The binder covers a surface made of two strands and the loops beside them, where an exposed tryptophan and a run of leucine and methionine side chains lie next to an acidic edge. This surface belongs to a gamma-butyrobetaine hydroxylase-like N-terminal domain-containing protein from Nitrospirota. None of these binders has been made or assayed, so all structures and binding outcomes are predictions.

Target sequence: MTAVALEPRDMEWLDKGVLGIHWSDGHKGVYPIRYLRQHCPCAACVDEWTGERRLKPDDVPLLIMLQDVEPVGRYGLQFKWSDGHDTGIYAYQLLRRLCQCDKCQPVKPVEPKSRRLM

Starting binder sequence: QDRALRRILRDIRAYQRRFVRHGELDRDVVRRLRRAAERAHASARSRSERRQAMFLLEQLEAYLQ

The two are predicted to dock like this:
């Protein structure tokens, strides 16, 4: 039996600092890249003994950029960040769970200035 | 290798600290970085360098929208 594994089919920039990933399951994932950096799974960012995140959210620059994204095997993507961090390999299942679109998470996009009077 | 790419990343890190400290997007800085990324893309010696330069360029252009 040949099952289609979860894989990215395409990537695009949806907005400033927001990466889109089109998944093989048809889902269009939405990823603010600062959020991805804050959730880096590598041993430098997560203590292997306690499970606590070593990286504090506010230590990630507001203007963080991606230098590169490369596949690792058939199971993940390695993200290389503009702050020099490059040890994070995000399994596809992790990336799928981190999606911030309206259906996956209650997080909403930043509203236009014309709505600030609410 | 990739002297142009290393310079862009150094400049991004320097401007990130300035941007974060003030909380404002400095569009003149972003335009300068975009031009540097365009030059790096045009002068890239490898497919990897060309891809990384284009990747940075696309992100910077999104900031100028």
């Amino acid at each position: 039996m040949t099952a289609v594994a979860l894989e990215p089919r395409d990537m695009e920039w949806l907005d400033k600092g927001v990466l889109g990933i089109h998944w093989s399951d048809g889902h269009k994932g939405v990823y603010p890249i600062r959020y991805l950096r804050q959730h880096c799974p590598c041993a430098a960012c997560v203590d292997e003994w306690t499970g606590e995140r070593r990286l504090k959210p506010d230590d990630v620059p507001l203007l963080i950029m991606l230098q590169d994204v490369e596949p690792v095997g058939r199971y993940g993507l390695q993200f290389k960040w503009s702050d020099g961090h490059d040890t994070g390999i995000y399994a596809y299942q992790l990336l799928r769970r981190l999606c911030q679109c309206d259906k996956c998470q209650p997080v909403k996009p930043v509203e236009p200035k014309s709505r600030r009077l609410m | 290798q990739d002297r142009a790419l290393r310079r862009i990343l150094r400049d991004i890190r320097a401007y990130q600290r300035r941007f974060v400290r003030h909380g404002e997007l400095d569009r003149d800085v972003v335009r300068r970085l975009r031009r540097a990324a365009e030059r790096a893309h045009a002068s890239a010696r490898s497919r990897s360098e060309r891809r990384q330069a284009m990747f940075l360029l696309e992100q910077l252009e999104a900031y100028l929208q």

The binder is a 65-residue helical miniprotein. Its first helix lies along the target's Pro61 to Met65 loop and reaches Ser82 and Asp83, while its third helix crosses Trp13, Lys16 and the stretch from Leu63 to Glu70. Each round changes the binder and is compared with the reference, the best design up to that point.

Round 1 makes the substitution L9I in the first helix, where leucine rests against the target's Gln67 and Ser82. The variant comes out ahead in the prediction and becomes the reference. Ile9 keeps only the Gln67 contact, and the binder's Arg13 now leans on Ser82 instead of hydrogen bonding to its backbone. The binder's Tyr15 also reaches the target's Leu63, so the benefit may lie in a small resettling of the helix.

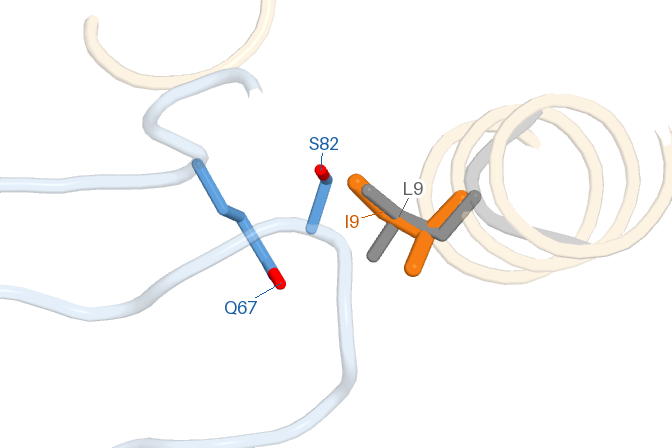
L9I beside the target's Gln67 and Ser82, with the old side chain gray, the new one orange and target residues blue. Dashes in these pictures mark polar contacts in a single prediction; the text counts only contacts that most of the models share.

Round 2 tries Q52D in the third helix, replacing a glutamine that lies against the target's Gln67 and Asp68 and hydrogen bonds to both. In the prediction it comes out far behind, with no reliable placement on the target. Aspartate is shorter, cannot donate those hydrogen bonds and probably repels Asp68.

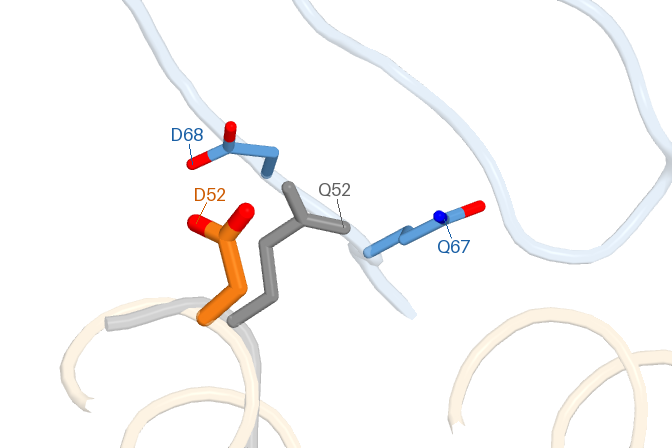
Q52D overlaid on the reference pose, with the target's Gln67 and Asp68.

In round 3, F55L replaces a third-helix ring that spans the target's Trp13, Leu66, Asp68 and Val69. This variant falls far behind, and its predicted binding position is uncertain. Leucine is still hydrophobic, but its short, forked shape may not reach across this patch.

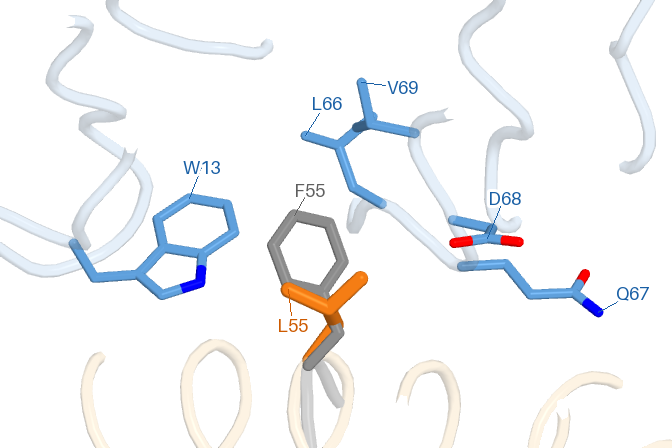
F55L overlaid on the reference pose, with the target's Trp13 and Leu66 to Val69.

Round 4 moves one turn along with Q59D. The glutamine fits among the target's Trp13, Met65 and Leu66 and hydrogen bonds to the Leu66 backbone. The prediction puts the variant far behind and finds no dependable complex. The likely cost is a charge in nonpolar surroundings, on a side chain too short to keep the backbone bond.

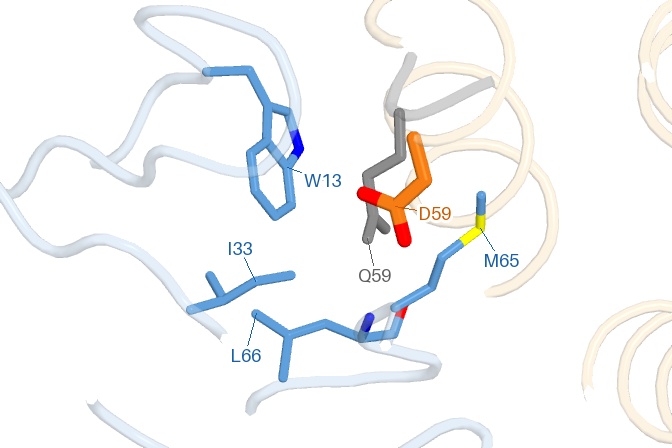
Q59D overlaid on the reference pose, with the target's Trp13, Ile33, Met65 and Leu66.

Round 5, Y63F, removes the hydroxyl from a third-helix tyrosine that touches the target's Lys16, Leu63 and Met65. It comes out far behind in the prediction. Phe63 retains only Leu63, and although the binder's Leu56 gains Met65, its Arg13, Phe19 and Gln52 all lose interactions. The hydroxyl may help seat the ring, but no hydrogen bond from it is seen that would explain so large a drop.

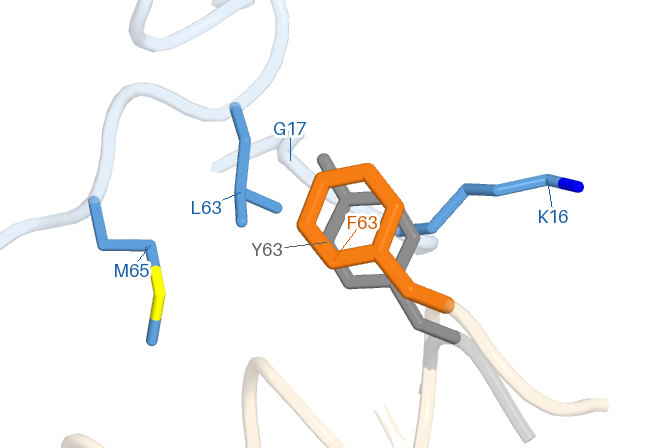
Y63F with the target's Lys16, Gly17, Leu63 and Met65.

Round 6 applies I9R to the isoleucine that touches the target's Gln67. The prediction places it behind the reference. Arginine still meets Gln67, as the binder's Phe55 and Leu56 now do, but Gln52 loses its hydrogen bonds to the target's Gln67 and Asp68. The long, charged side chain seems to disturb that neighbouring network.

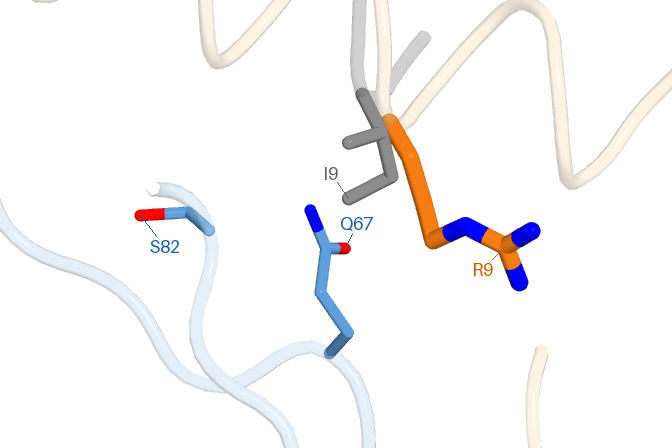
I9R with the target's Gln67 and Ser82.

Round 7 combines F19I, F55R and E58K. Phe19 in the first helix touches the target's Leu63, Phe55 covers the patch from Trp13 to Val69, and Glu58 lies against Trp13. Together they come out far behind, with no settled binding mode predicted. Putting arginine on a largely nonpolar patch is a plausible cause, though the three effects cannot be separated.

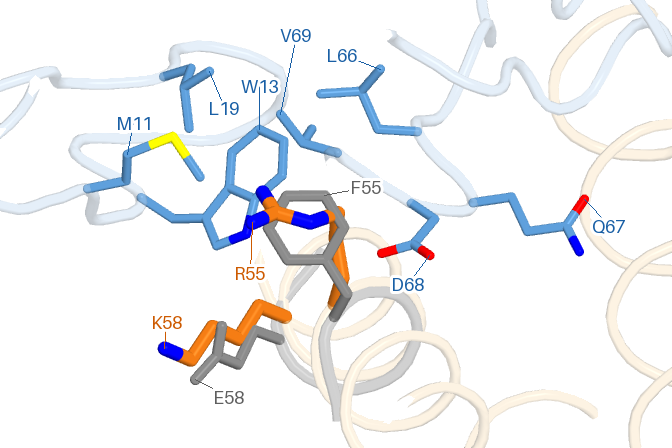
F55R and E58K overlaid on the reference pose, with the target's Trp13 and Leu66 to Val69.

In round 8, A62L enlarges an alanine near the end of the third helix that touches only the target's Lys16. This design moves ahead in the prediction and is the new reference. Leucine reaches the target's Trp13 and Asp15 as well as Lys16, and the binder's Leu56 picks up Gln67. The larger side chain probably covers surface that alanine leaves open.

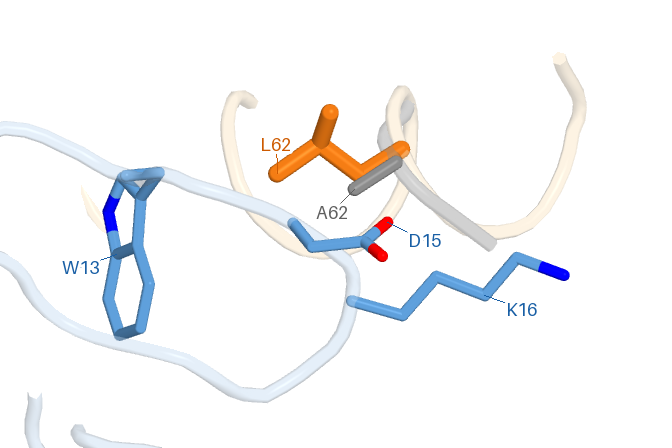
A62L with the target's Trp13, Asp15 and Lys16.

Round 9 tests S48R, at a third-helix serine that only grazes the target's Asp68 and Glu70. The variant comes out behind in the prediction. Arg48 forms a salt bridge with Glu70 but also approaches the target's positively charged Lys80. Meanwhile the binder's Gln52 loses its hold on Gln67, and Phe19 leaves the target's Leu62. These costs appear to outweigh the new ion pair.

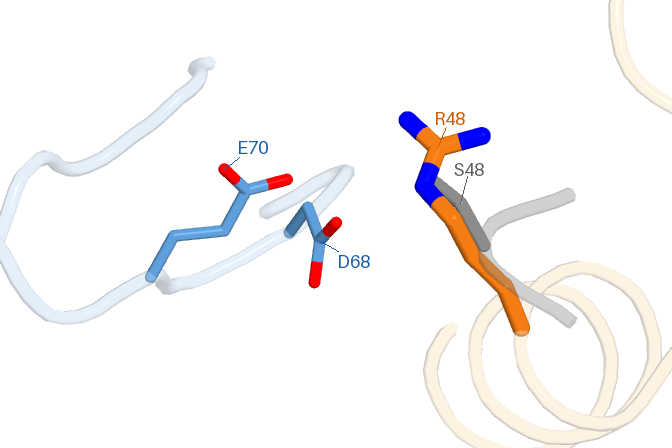
S48R with the target's Asp68 and Glu70.

Round 10, R51N, changes the third-helix arginine that forms salt bridges with the target's Asp68 and Glu70. The prediction leaves it behind the reference. Asn51 makes no lasting contact, presumably because it has neither the reach nor the charge to engage the acidic edge.

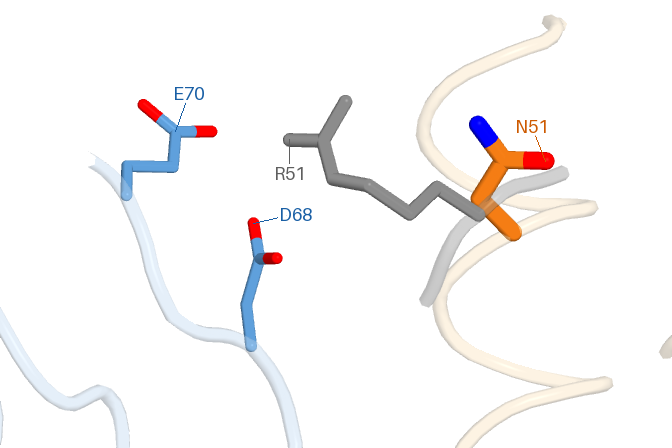
R51N with the target's Asp68 and Glu70.

Round 11 introduces L56F, at a third-helix leucine resting on the target's Gln67. It trails the reference in the prediction. Phe56 touches Met65 as well as Gln67, but the binder's Ile12 loses Met65. The ring may simply displace a neighbour that already fits there.

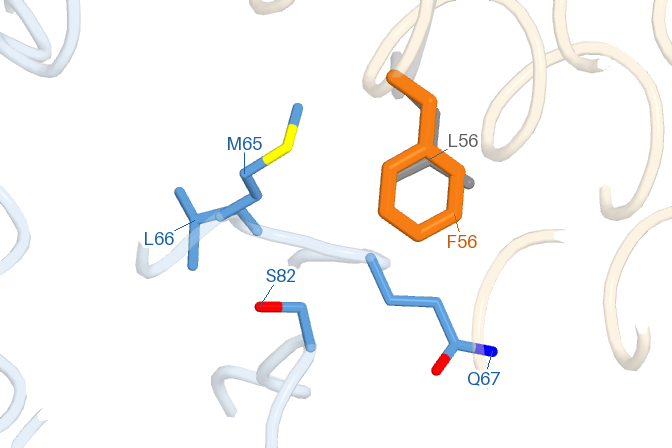
L56F with the target's Met65, Leu66, Gln67 and Ser82.

Round 12 pairs I12R with L60T, changing residues that meet the target's Met65 from the first and third helices. The pair lands far behind, and the prediction cannot place the binder with confidence. Losing the hydrophobic cover around Met65 is a likely reason, although neither substitution is tested alone.

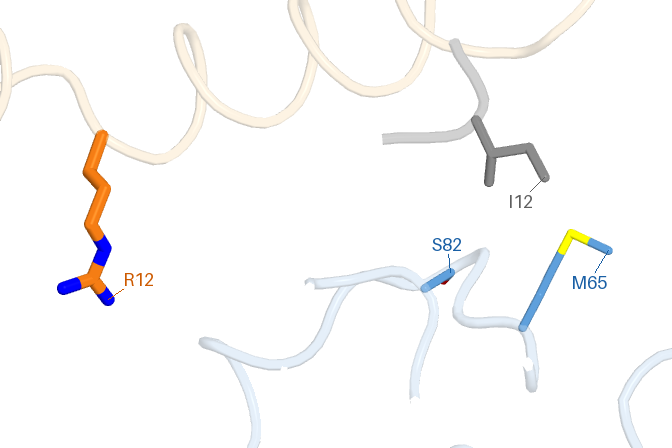
I12R overlaid on the reference pose, with the target's Met65 and Ser82.

Round 13 joins F19I and Q52D. Here Phe19 touches the target's Leu62 and Leu63, while Gln52 lies against Gln67 and Asp68 and hydrogen bonds to Gln67. The result is far behind in the prediction, with no trustworthy docking. Q52D has this effect by itself in round 2, so little can be concluded about Ile19.

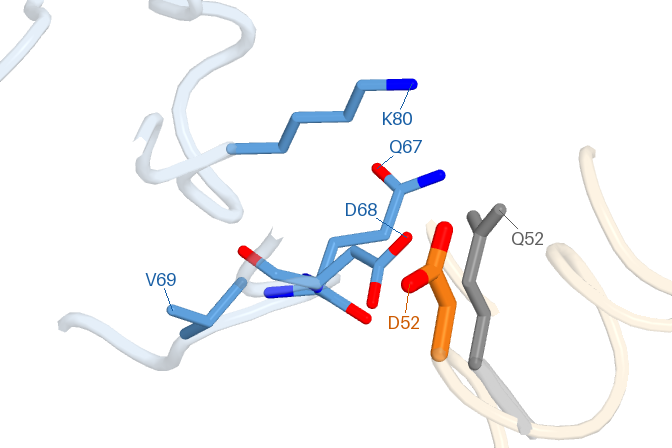
Q52D overlaid on the reference pose, with the target's Gln67, Asp68, Val69 and Lys80.

In round 14, Q59F replaces the glutamine that sits among the target's Trp13, Met65 and Leu66 and bonds to the Leu66 backbone. The variant comes out far behind, without a well-defined predicted complex. A ring cannot make that hydrogen bond and may be too bulky. Taken with Q59D, this suggests that the site needs both the length and the amide of glutamine.

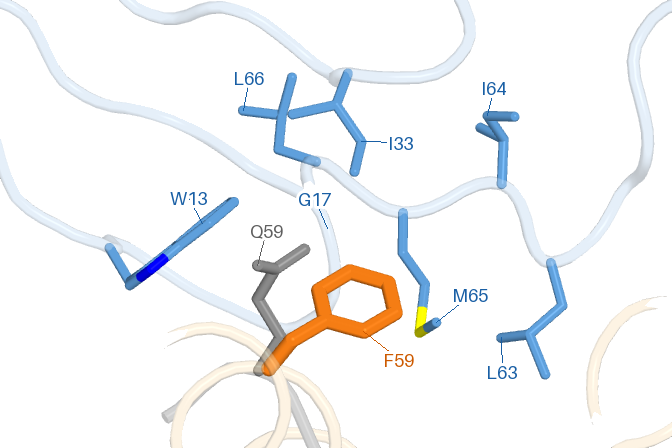
Q59F with the target's Trp13, Gly17, Ile33 and Leu63 to Leu66.

Round 15 brings together Q16Y, Q52D and L60N. Gln16 in the first helix touches the target's Pro61 and Leu63 and hydrogen bonds to Ser82 and the Leu63 backbone; Gln52 engages Gln67 and Asp68, and Leu60 covers Met65. The prediction ranks the set far behind and leaves its position unresolved. Q52D could account for this alone, which obscures the other two substitutions.

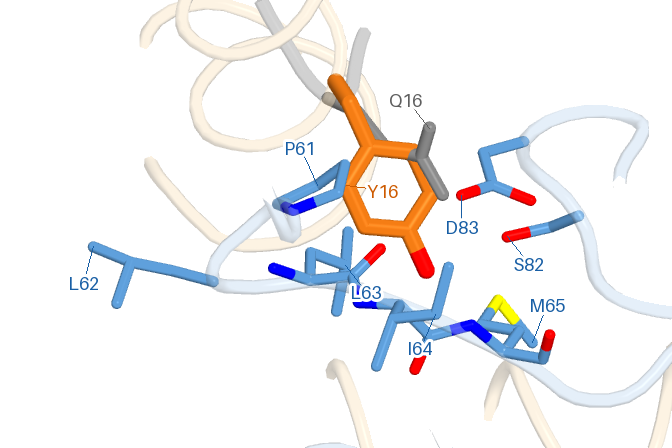
Q16Y overlaid on the reference pose, with the target's Pro61 to Met65, Ser82 and Asp83.

Round 16 makes V20D, at a first-helix valine that just brushes the target's Leu62. It comes out ahead in the prediction and takes over as the reference. Asp20 rests against that leucine and hydrogen bonds to its backbone. Further along the helix, Ile9 gains the target's Ser82 and Arg13 bonds to the Asp83 backbone. An exposed backbone amide suits a carboxylate, and this anchor may steady the whole helix.

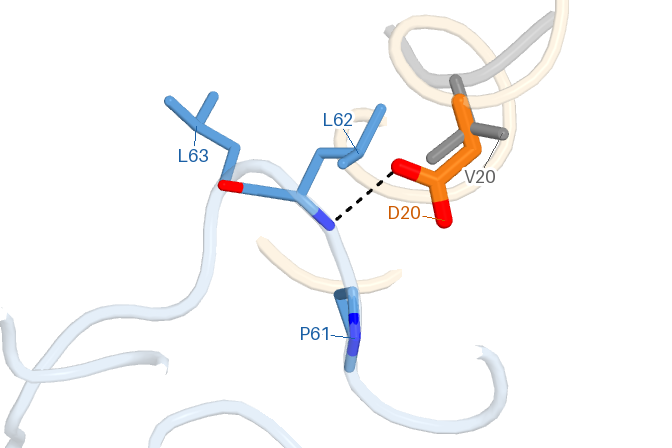
V20D with the target's Pro61, Leu62 and Leu63.

Round 17 combines F55M and E58M. Both old residues touch the target's Trp13, and Phe55 also meets Leu66, Asp68 and Val69. The prediction puts the pair ahead, so both are carried forward. Met55 lies on Trp13, Leu66 and Gln67, while Met58 extends from Trp13 to Arg115 and Leu117 in the target's tail; the binder's Leu62 loses Asp15. Long, flexible methionine may follow this surface where Leu55 does not, but the gain cannot be assigned to either substitution.

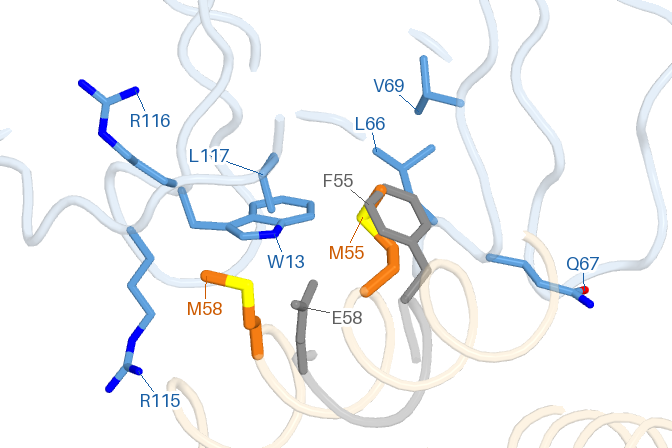
F55M and E58M with the target's Trp13, Leu66, Gln67, Val69 and Arg115 to Leu117.

Round 18 applies Q16S, F19V and S48R. Gln16 lies on the target's Pro61 and Leu63 and bonds to Ser82 and the Leu63 backbone, Phe19 touches the target's Leu62 and Leu63, and Ser48 skims Asp68. The combination comes out ahead in the prediction and becomes the reference. Ser16 has only faint contact with Pro61 and Leu63, Val19 keeps Leu63, and Arg48 hardly engages Asp68 or Glu70. The binder's Leu25 now reaches Leu63, and Leu56 gains Met65 as Tyr63 loses it. Smaller side chains may let the target's loop nestle differently, but the contacts give no clear explanation, and S48R alone is behind in round 9.

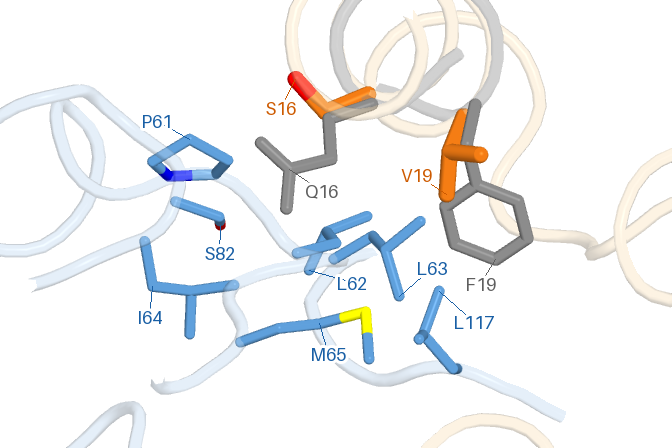
Q16S and F19V with the target's Pro61 to Met65, Ser82 and Leu117.

Round 19 tries L25D with L62K. The binder's Leu25, in a loop, touches the target's Leu63 and Leu117, and its Leu62 touches Trp13 and Lys16. The variant comes out about level in the prediction, so the reference stays. Asp25 has no steady partner, whereas Lys62 lies along Trp13, Asp15 and Lys16 and hydrogen bonds to the Trp13 backbone. The binder's Ser16 bonds to the Leu63 backbone, but Ile12 and Leu56 lose Met65. Gains and losses may cancel.

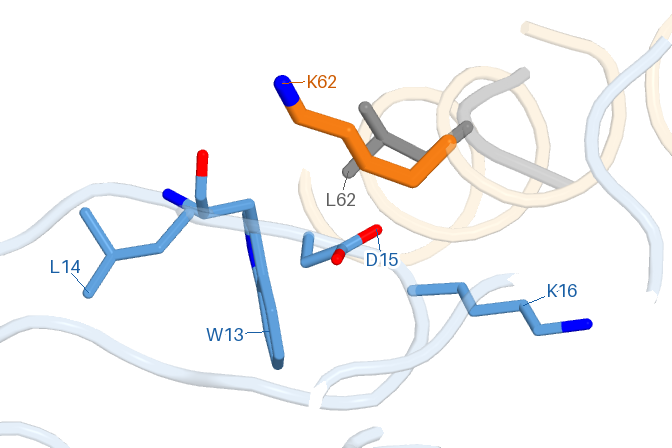
L62K with the target's Trp13, Leu14, Asp15 and Lys16.

The best design is the one from round 18, carrying L9I, Q16S, F19V, V20D, S48R, F55M, E58M and A62L. It comes out far ahead of the starting binder in the prediction, and its interface is modelled with confidence.

Final binder sequence: QDRALRRIIRDIRAYSRRVDRHGELDRDVVRRLRRAAERAHASARSRRERRQAMMLLMQLELYLQ

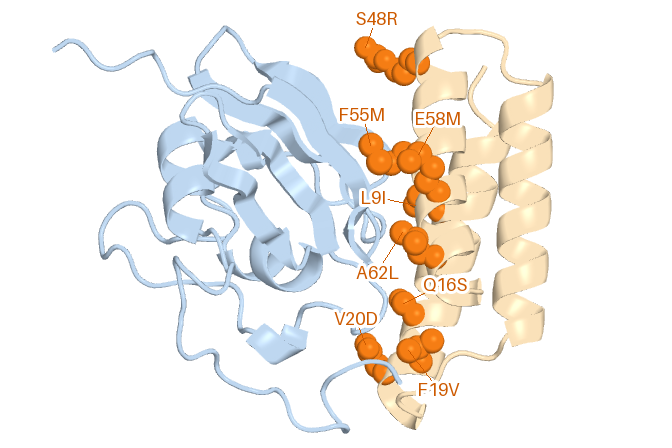
The final complex, with the target pale blue, the binder pale orange and side chains that differ from the start as orange spheres.

On this target, the predictions favor a hydrophobic interface held in register by a few specific polar groups. The clearest requirements are in the binder's third helix: Gln52 for the target's Gln67 and Asp68, Gln59 for the Leu66 backbone, Arg51 for Asp68 and Glu70, and tyrosine rather than phenylalanine at 63. Around the target's Trp13, they favor phenylalanine at 55 or methionines at both 55 and 58, with leucine over alanine at 62. The target's Met65 is covered by the binder's aliphatic Ile12, Leu56 and Leu60. In the first helix, isoleucine is preferred at 9 and aspartate at 20, where it meets the target's Leu62 backbone; smaller residues at 16 and 19 are supported only in combination.

The predictions argue against aspartate at 52 or 59, phenylalanine at 56 or 59, leucine at 55, arginine at 9, and making the residues around the target's Met65 polar. An added salt bridge or a larger side chain is not favored when it comes at the expense of a neighbour's contacts.